Side-chain changes in an antibody Fv directed at a bdelloid AMP-binding enzyme domain

The target was an AMP-binding enzyme C-terminal domain-containing protein from Bdelloidea, possibly a single domain of it. The site comprised a helical face, neighbouring loops and a short stretch of strand.

Target sequence: MIIRGGVNIYPIEIENVIIEHPSVAEAQIFSIPDERYGEEVCAWIKLKPNAPKCEPNDITQFLTDKIAFFKIPKHIRIVDKFIMTPTGKVQKFKLSEAMVHELKERGDSKK

Starting heavy and light variable domains: VH: QVQLVQSGAEVKKPGASVKVSCKAFGYTFTKYSIHWVRQAPGQGLEWVGWIYPKFAWKNYAQKFQGRVTMTRDTSISTAYMELSRLRSDDTAVYYCARIDNKIRALDIWGQGTMVTVSS VL: DIQMTQSPSSVSASVGDRVTIACRASESILLELNWYQQRPGKAPQLLIYAADRLQSGVPSRFSGSGSGTDFTLTINSLQPEDFATYYCQQEWNMPLTFGGGTKLEIK

The two are predicted to dock like this:
């Protein structure tokens, strides 16, 4: 559960909608710290093999008429692999750390 | 320079259709959704709908459902809004505007297209 | 749909005055509010996004504040070019909705 400005956002709700996109194999919704909201919604997206080229904005626009705007992930990354435990479970806190690092390198955290 | 340039003013009779164009310059057209907003003379702003040019995904305000069609031609970076079965209360300036996904705001607006519907 | 209510509908003021314009949402929209300026005969222009963030190139005499349902646009020390109509707009959910506008006129 993500708490964004005191509003509960459930990653599974967003994940279930994103996987309906024909190019998406798997989606991981998680949060990062945010100065204004406390938490902000992020997505890492793994594409199907041989999927047509898909950019982060394509995911945003796919969601635009399917979920409320405030639930749409602010930060989206298309990835080859998720960070997993030795048993094959996704470690969402490691995705969060990686996303924070990437945003600092892009300068997006200053917006 | 990033800008949206719209087609010229139109005068139509009730029952006709109008198709307004919106050509994008200075940015990658397929990466930004285009919203259409209208303004009747002396009135406020009214959202008509949106289109995502890459895949032609679109949604219309309920008021216009069944009368509006939004399309695009990605080869010439142009969005279109067609409004059918025109009536006198469709007289308005029609704007296209780009949404900036980083700030979630309409950051670039076309100059507007006056559509006048008169008998 | 989220209804946006602006007040006042018009205001008369002089160059150098401080003016405030109110916008109220029919339900909480947190900070997802934008302000646009429309000069006579011109298209709207983005002024403020995310309640209080100035768009690039907007003079610092403009400021936004508020959260939840109640928002304010403030113009400090009005200039001749500030006489325009101002619209708030919510970015919380579809459909996009605008306030009815506030016309700022020269006294």
């Amino acid at each position: 559960m993500i708490i964004r400005g005191g509003v509960n956002i459930y990653p599974i709700e967003i994940e279930n909608v994103i996987i309906e996109h024909p190019s998406v194999a798997e989606a991981q919704i998680f949060s990062i710290p945010d100065e204004r909201y406390g938490e902000e919604v992020c997505a890492w997206i793994k594409l199907k093999p041989n999927a047509p080229k898909c950019e982060p904005n394509d995911i945003t626009q796919f969601l635009t008429d399917k979920i409320a705007f405030f639930k749409i992930p602010k930060h989206i990354r298309i990835v080859d692999k998720f960070i997993m435990t030795p048993t094959g479970k996704v470690q969402k806190f490691k995705l969060s750390e990686a996303m924070v690092h990437e945003l600092k390198e892009r300068g997006d955290s200053k917006k | 320079q990033v800008q949206l340039v719209q087609s010229g003013a139109e005068v139509k009779k009730p029952g006709a259709s109008v198709k307004v164009s919106c050509k994008a310059f200075g940015y990658t057209f397929t990466k930004y959704s285009i919203h259409w907003v209208r303004q009747a003379p002396g009135q406020g702003l009214e959202w008509v709908g949106w289109i995502y040019p890459k895949f032609a995904w679109k949604n219309y305000a309920q008021k216009f459902q069944g009368r509006v069609t939004m399309t695009r031609d990605t080869s010439i970076s142009t969005a279109y809004m067609e409004l059918s079965r025109l009536r006198s209360d469709d007289t308005a300036v029609y704007y296209c505007a780009r949404i900036d996904n980083k700030i979630r705001a309409l950051d670039i607006w076309g100059q507007g297209t006056m559509v006048t519907v008169s008998s | 749909d989220i209804q946006m209510t602006q007040s006042p509908s018009s205001v008369s003021a002089s160059v150098g005055d401080r003016v405030t314009i109110a916008c109220r949402a029919s339900e909480s929209i947190l900070l997802e509010l934008n302000w646009y300026q429309q000069r006579p005969g011109k298209a709207p222009q983005l002024l403020i996004y995310a309640a209080d963030r100035l768009q690039s190139g907007v003079p610092s005499r403009f400021s936004g504040s508020g959260s939840g349902t109640d928002f304010t646009l403030t113009i400090n020390s009005l200039q001749p070019e500030d006489f325009a109509t101002y619209y708030c707009q919510q970015e919380w959910n579809m459909p996009l909705t605008f306030g009815g506008g506030t016309k700022l006129e020269i006294k």

Residues were numbered sequentially along each chain, not by an antibody scheme. Binder residues are marked heavy or light, and all others belong to the target. Every structure and binding outcome was computed, and none was measured. Each variant was made from, and compared with, the best design so far, termed the incumbent.

1. Grafting light E91G onto the starting design improved its predicted grip on the target. This CDR-L3 position only grazed F69 before and after, but heavy I99 and heavy R104 now settled against that ring, while two hydrogen bonds elsewhere were lost. Removing a carboxylate from beside a hydrophobic residue may have helped. The variant became the incumbent.

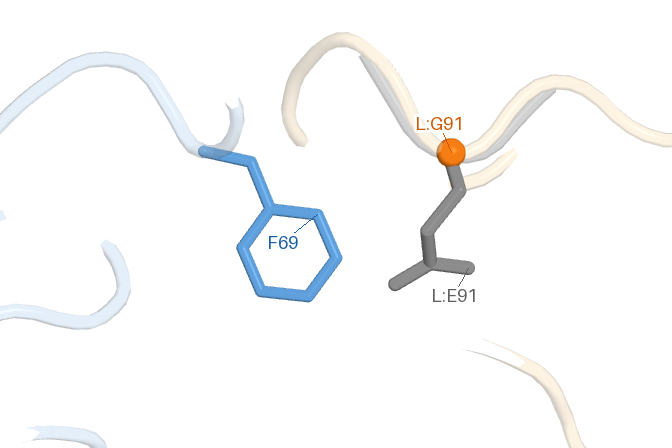
Light E91G beside target F69, with the old side chain in gray, the new one in orange and the target in blue. The close-ups each come from a single predicted structure, whose polar contacts are dashed; the discussion ignores those that don't recur across predictions.

2. In this model, heavy N59R appeared to leave binding no better or worse. The CDR-H2 arginine still lay against D65, but lost the asparagine's hydrogen bond to it and approached the like charge of K66. A new bond from heavy Y52 to the D58 backbone may have compensated. The change was not kept.

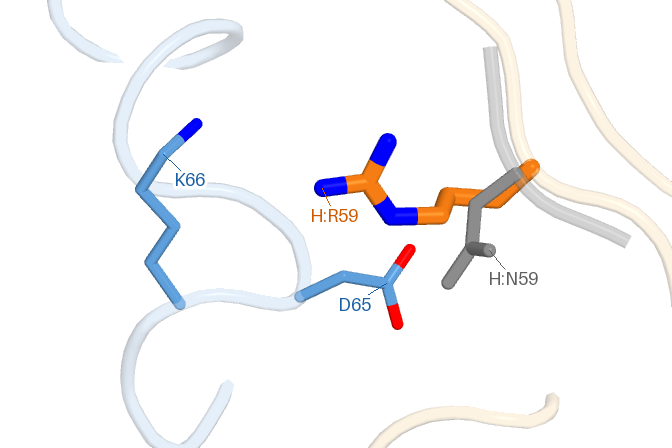
Heavy N59R with target D65 and K66.

3. With light M94R, predicted binding improved over the incumbent. The CDR-L3 methionine had rested on D65 and F69. Arginine kept both contacts, reached K66 and I67, and hydrogen-bonded to the D65 backbone. Its length and polar tip probably outweighed the loss of bonds from heavy W50 and heavy N59 to D65. The change was carried forward.

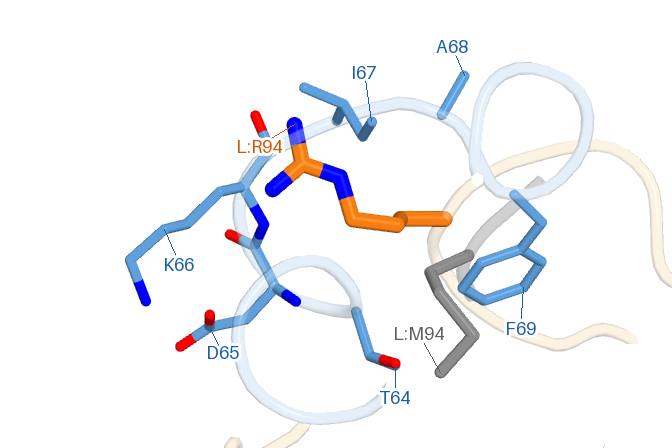
Light M94R with target residues T64 to F69.

4. Introduced together, heavy Y52F, F55W and K102N were a large setback for predicted binding. In CDR-H2, heavy F52 lacked the hydroxyl that had bonded to N57 and D58, and heavy W55 only skimmed D58, where phenylalanine had packed. In CDR-H3, heavy N102 lost a backbone hydrogen bond to K74. The costs could not be separated, and none of the changes was kept.

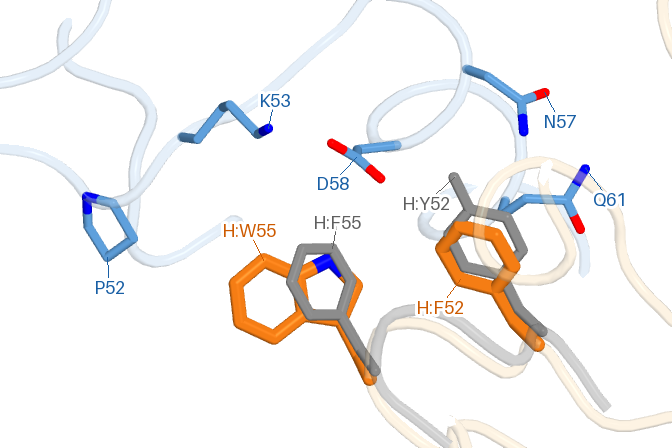
Heavy Y52F and F55W with target P52, K53, N57, D58 and Q61.

5. Heavy S33L with light G91M and L96M made the binder stick more tightly in the prediction. In CDR-H1, heavy L33 traded serine's hydrogen bond to Q61 for packing against Q61 and T64. In CDR-L3, light M91 met F69 more fully than glycine had, while light M96 remained marginal. Heavy K54 also gained a salt bridge to E55. Better nonpolar filling was a plausible cause, although no single change could be credited. All three were carried forward.

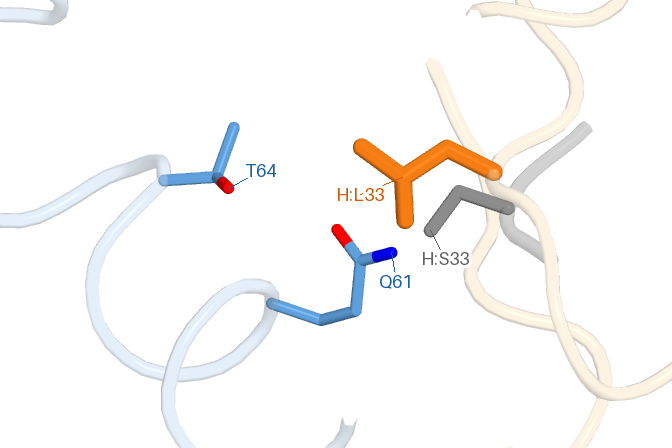
Heavy S33L with target Q61 and T64.

6. Grafting heavy Y52R onto the incumbent greatly loosened its predicted grip. Arginine replaced tyrosine's hydrogen bonds to N57 and D58 with a salt bridge to D58 and a bond to Q61. However, heavy K54, F55 and W57 each lost a contact, suggesting that the new charge pair came at the expense of the loop's fit. The incumbent stood.

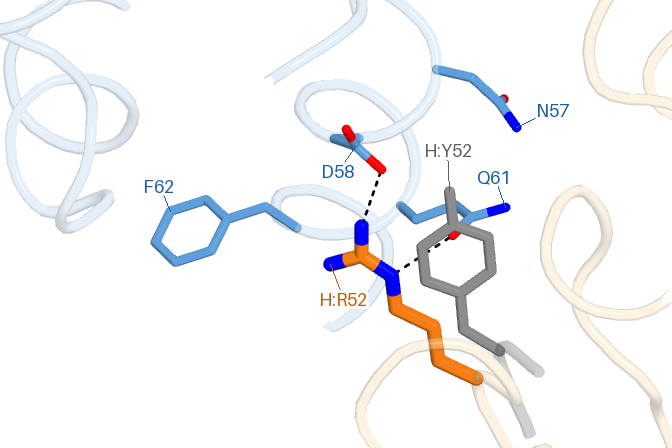
Heavy Y52R with target N57, D58, Q61 and F62.

7. In this model, heavy K54H appeared to leave the Fv worse at binding. The CDR-H2 lysine had formed salt bridges with E55 and D58, whereas histidine only brushed D58. Being shorter and mostly uncharged, it was probably a poor match for this acidic patch. Lysine was retained.

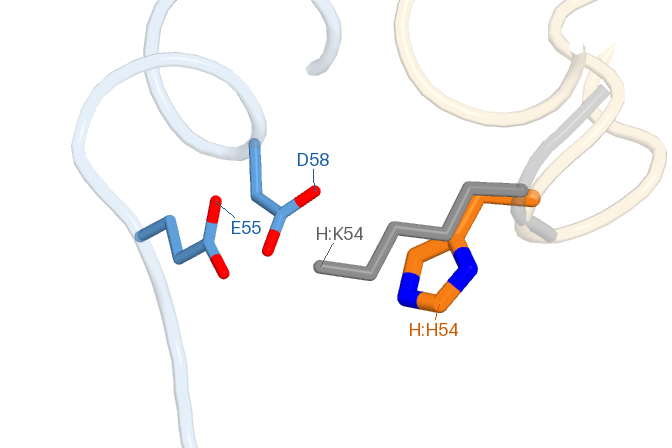
Heavy K54H with target E55 and D58.

8. With heavy Y52N, heavy R104F and light M91W, predicted binding deteriorated sharply. Heavy N52 bonded to Q61 instead of N57 and D58. In CDR-H3, heavy F104 lay against T60 and K74 but could not supply arginine's hydrogen bonds to the F69 and I72 backbone. Light W91 kept contact with F69 and added T64. The extra packing apparently failed to offset the lost polar contacts, and the set was dropped.

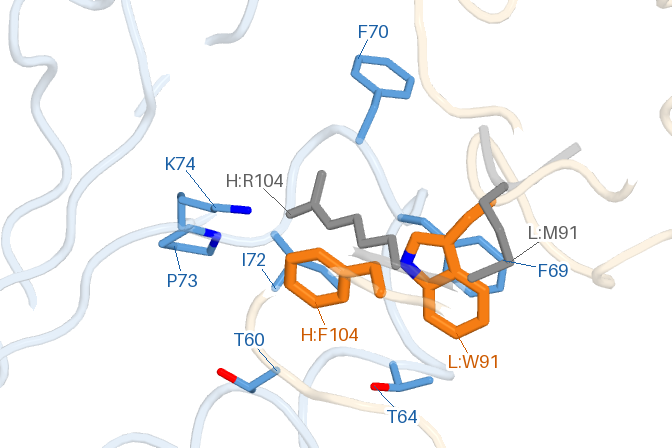
Heavy R104F and light M91W with target residues including T60, T64, F69, I72 and K74.

9. Introduced into CDR-L3, light W92F, P95L and M96W were a major setback for modelled binding. Light F92 kept the backbone bonds to F69 and F70 but lost V7, and light L95 lost proline's faint contact with F69. Light W96 pressed against F69 and T64, while heavy L33 lost its hold on the latter. Crowding or an altered loop shape may have contributed. The incumbent stood.

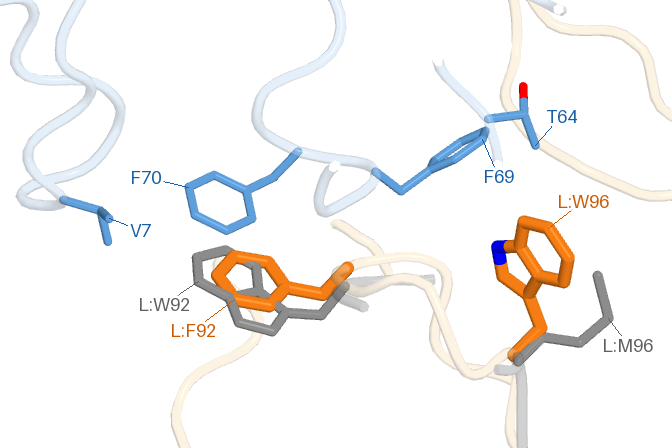
Light W92F and M96W with target V7, T64, F69 and F70.

10. Put simply, light D52G was predicted to make the binder stick less tightly. The CDR-L2 aspartate had formed a salt bridge with R36, and glycine made no lasting contact. The acid may also have eased repulsion between R36 and the nearby light R53. Aspartate was retained.

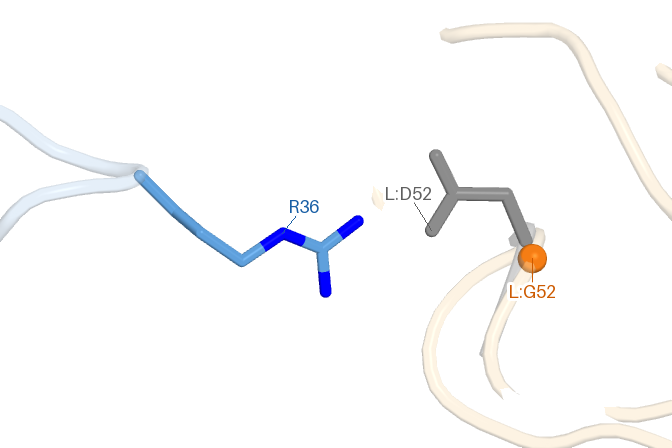
Light D52G with target R36.

11. Grafting light E32V onto the incumbent severely weakened its computed grip. The CDR-L1 glutamate had paired with the charge of R4 and hydrogen-bonded to Y37, and the short, nonpolar valine did neither. As no other contacts shifted, these losses were the likely cause. The change was discarded.

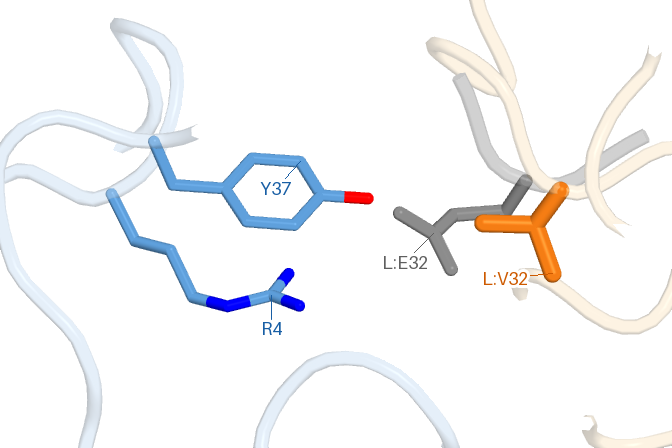
Light E32V with target R4 and Y37.

12. In this model, the reversion light R94M appeared to leave the Fv far worse at binding. Methionine still lay against D65 and F69, but gave up packing with K66 and I67 and the bonds to the D65 and I67 backbone. Heavy W50 and heavy N59 regained their bonds to D65, which again seemed the less valuable arrangement. Arginine stayed.

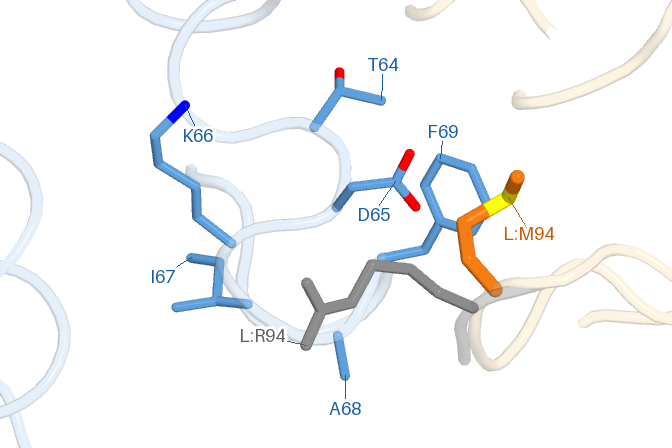
Light R94M with target residues T64 to F69.

13. With light W92V, predicted binding fell far below that of the incumbent. Valine still touched F70 and kept the backbone bond to F69, but lost both the V7 contact and the backbone bond to F70. Light L30 also changed partners. The broad indole probably served to span V7 and F70 and position the loop. Tryptophan was retained.

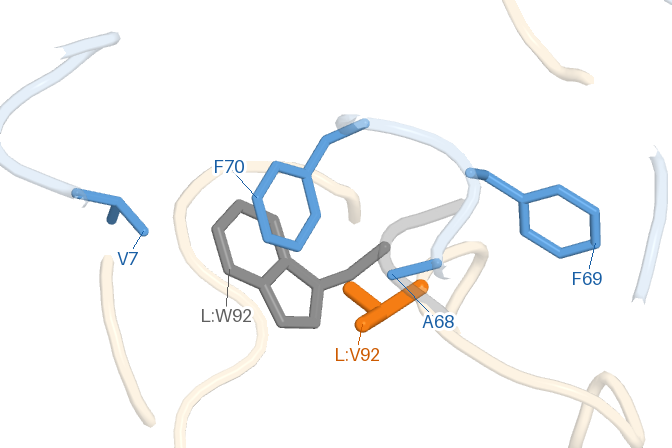
Light W92V with target V7, A68, F69 and F70.

14. Introduced together, heavy N101R, light A50Y and light D52S were a large setback for predicted binding. In CDR-H3, heavy R101 kept the contacts with N57 and T60 and added a bond to the K74 backbone. In CDR-L2, light Y50 exchanged a backbone bond to R36 for packing, and light S52 lost the salt bridge. Variant 10 suggested that this last loss explained part of the decline. None was kept.

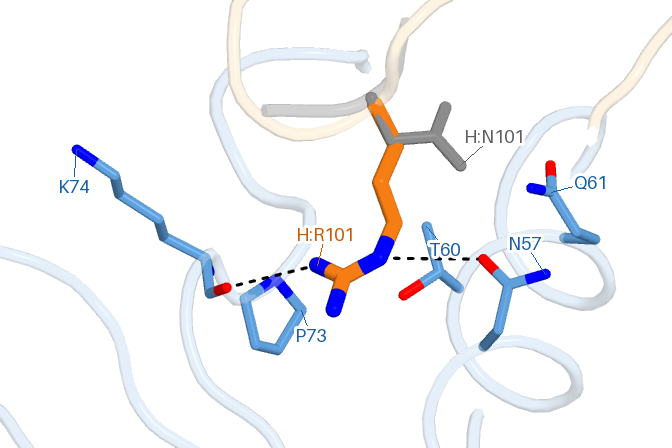
Heavy N101R with target N57, T60, Q61, P73 and K74.

15. Heavy F55G made the binder stick less tightly in the model. The phenyl ring had lain against D58, and glycine offered no stable contact. Heavy Y52 picked up packing with D58, apparently too little to replace the ring. The incumbent stood.

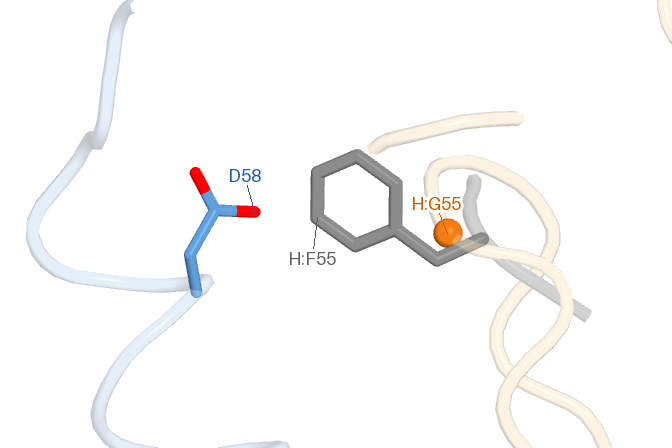
Heavy F55G with target D58.

16. Grafting heavy Y52N alone onto the incumbent loosened its predicted grip. Asparagine again bonded to Q61 rather than N57 and D58, and heavy K54 and heavy W57 each lost a contact, suggesting that tyrosine's reach and ring supported the loop. The decline was smaller than in variant 8, implying a further cost from the other changes there. Tyrosine stayed.

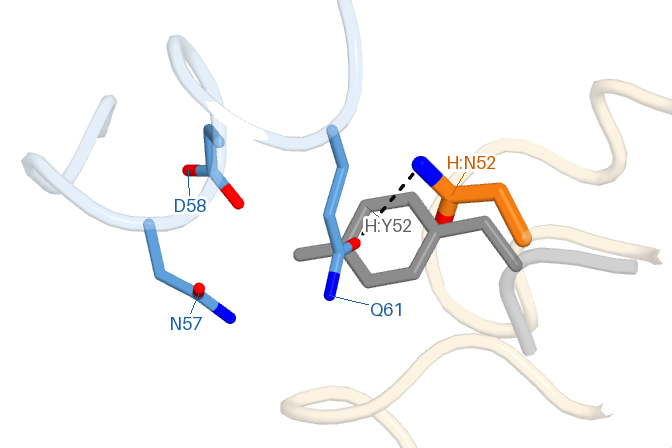
Heavy Y52N with target N57, D58 and Q61.

17. In this model, light L31I appeared to leave binding about the same. Both CDR-L1 side chains rested against R36 and Y37, so the position seemed to tolerate different branching at equal size. The change was not adopted.

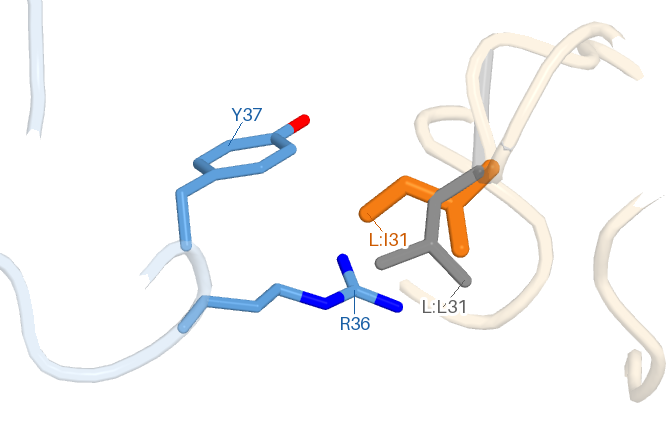
Light L31I with target R36 and Y37.

The best design overall was variant 5, which differed from the start by heavy S33L and light E91M, M94R and L96M. It was predicted to bind far better than the starting Fv, and its interface was modelled with confidence.

Final sequences: VH: QVQLVQSGAEVKKPGASVKVSCKAFGYTFTKYLIHWVRQAPGQGLEWVGWIYPKFAWKNYAQKFQGRVTMTRDTSISTAYMELSRLRSDDTAVYYCARIDNKIRALDIWGQGTMVTVSS VL: DIQMTQSPSSVSASVGDRVTIACRASESILLELNWYQQRPGKAPQLLIYAADRLQSGVPSRFSGSGSGTDFTLTINSLQPEDFATYYCQQMWNRPMTFGGGTKLEIK

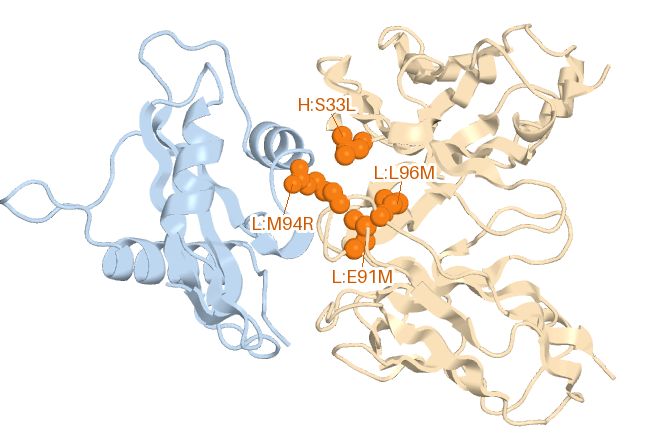
The whole final complex, with the target in pale blue, the binder in pale orange and side chains that differ from the start as orange spheres.

Along the target's helical face, the predictions favored tyrosine at heavy 52 to bond with N57 and D58, lysine at heavy 54 to pair with E55 and D58, and phenylalanine at heavy 55 to cover D58. The target's basic patch called for acids, with light E32 facing R4 and light D52 facing R36.

Around F69 and F70, they favored tryptophan at light 92 and arginine at light 94, the latter donating hydrogen bonds to exposed target backbone. Heavy R104 made similar bonds, and the medium-sized nonpolar heavy L33 and light M91 added packing, but these three were tested only alongside other changes.

The predictions argued against glutamate at light 91, neutralizing the salt bridges, replacing heavy Y52 even with a complementary charge, and stripping the rings from heavy F55 or light W92. Heavy 59 and light 31 each tolerated the one substitution tried.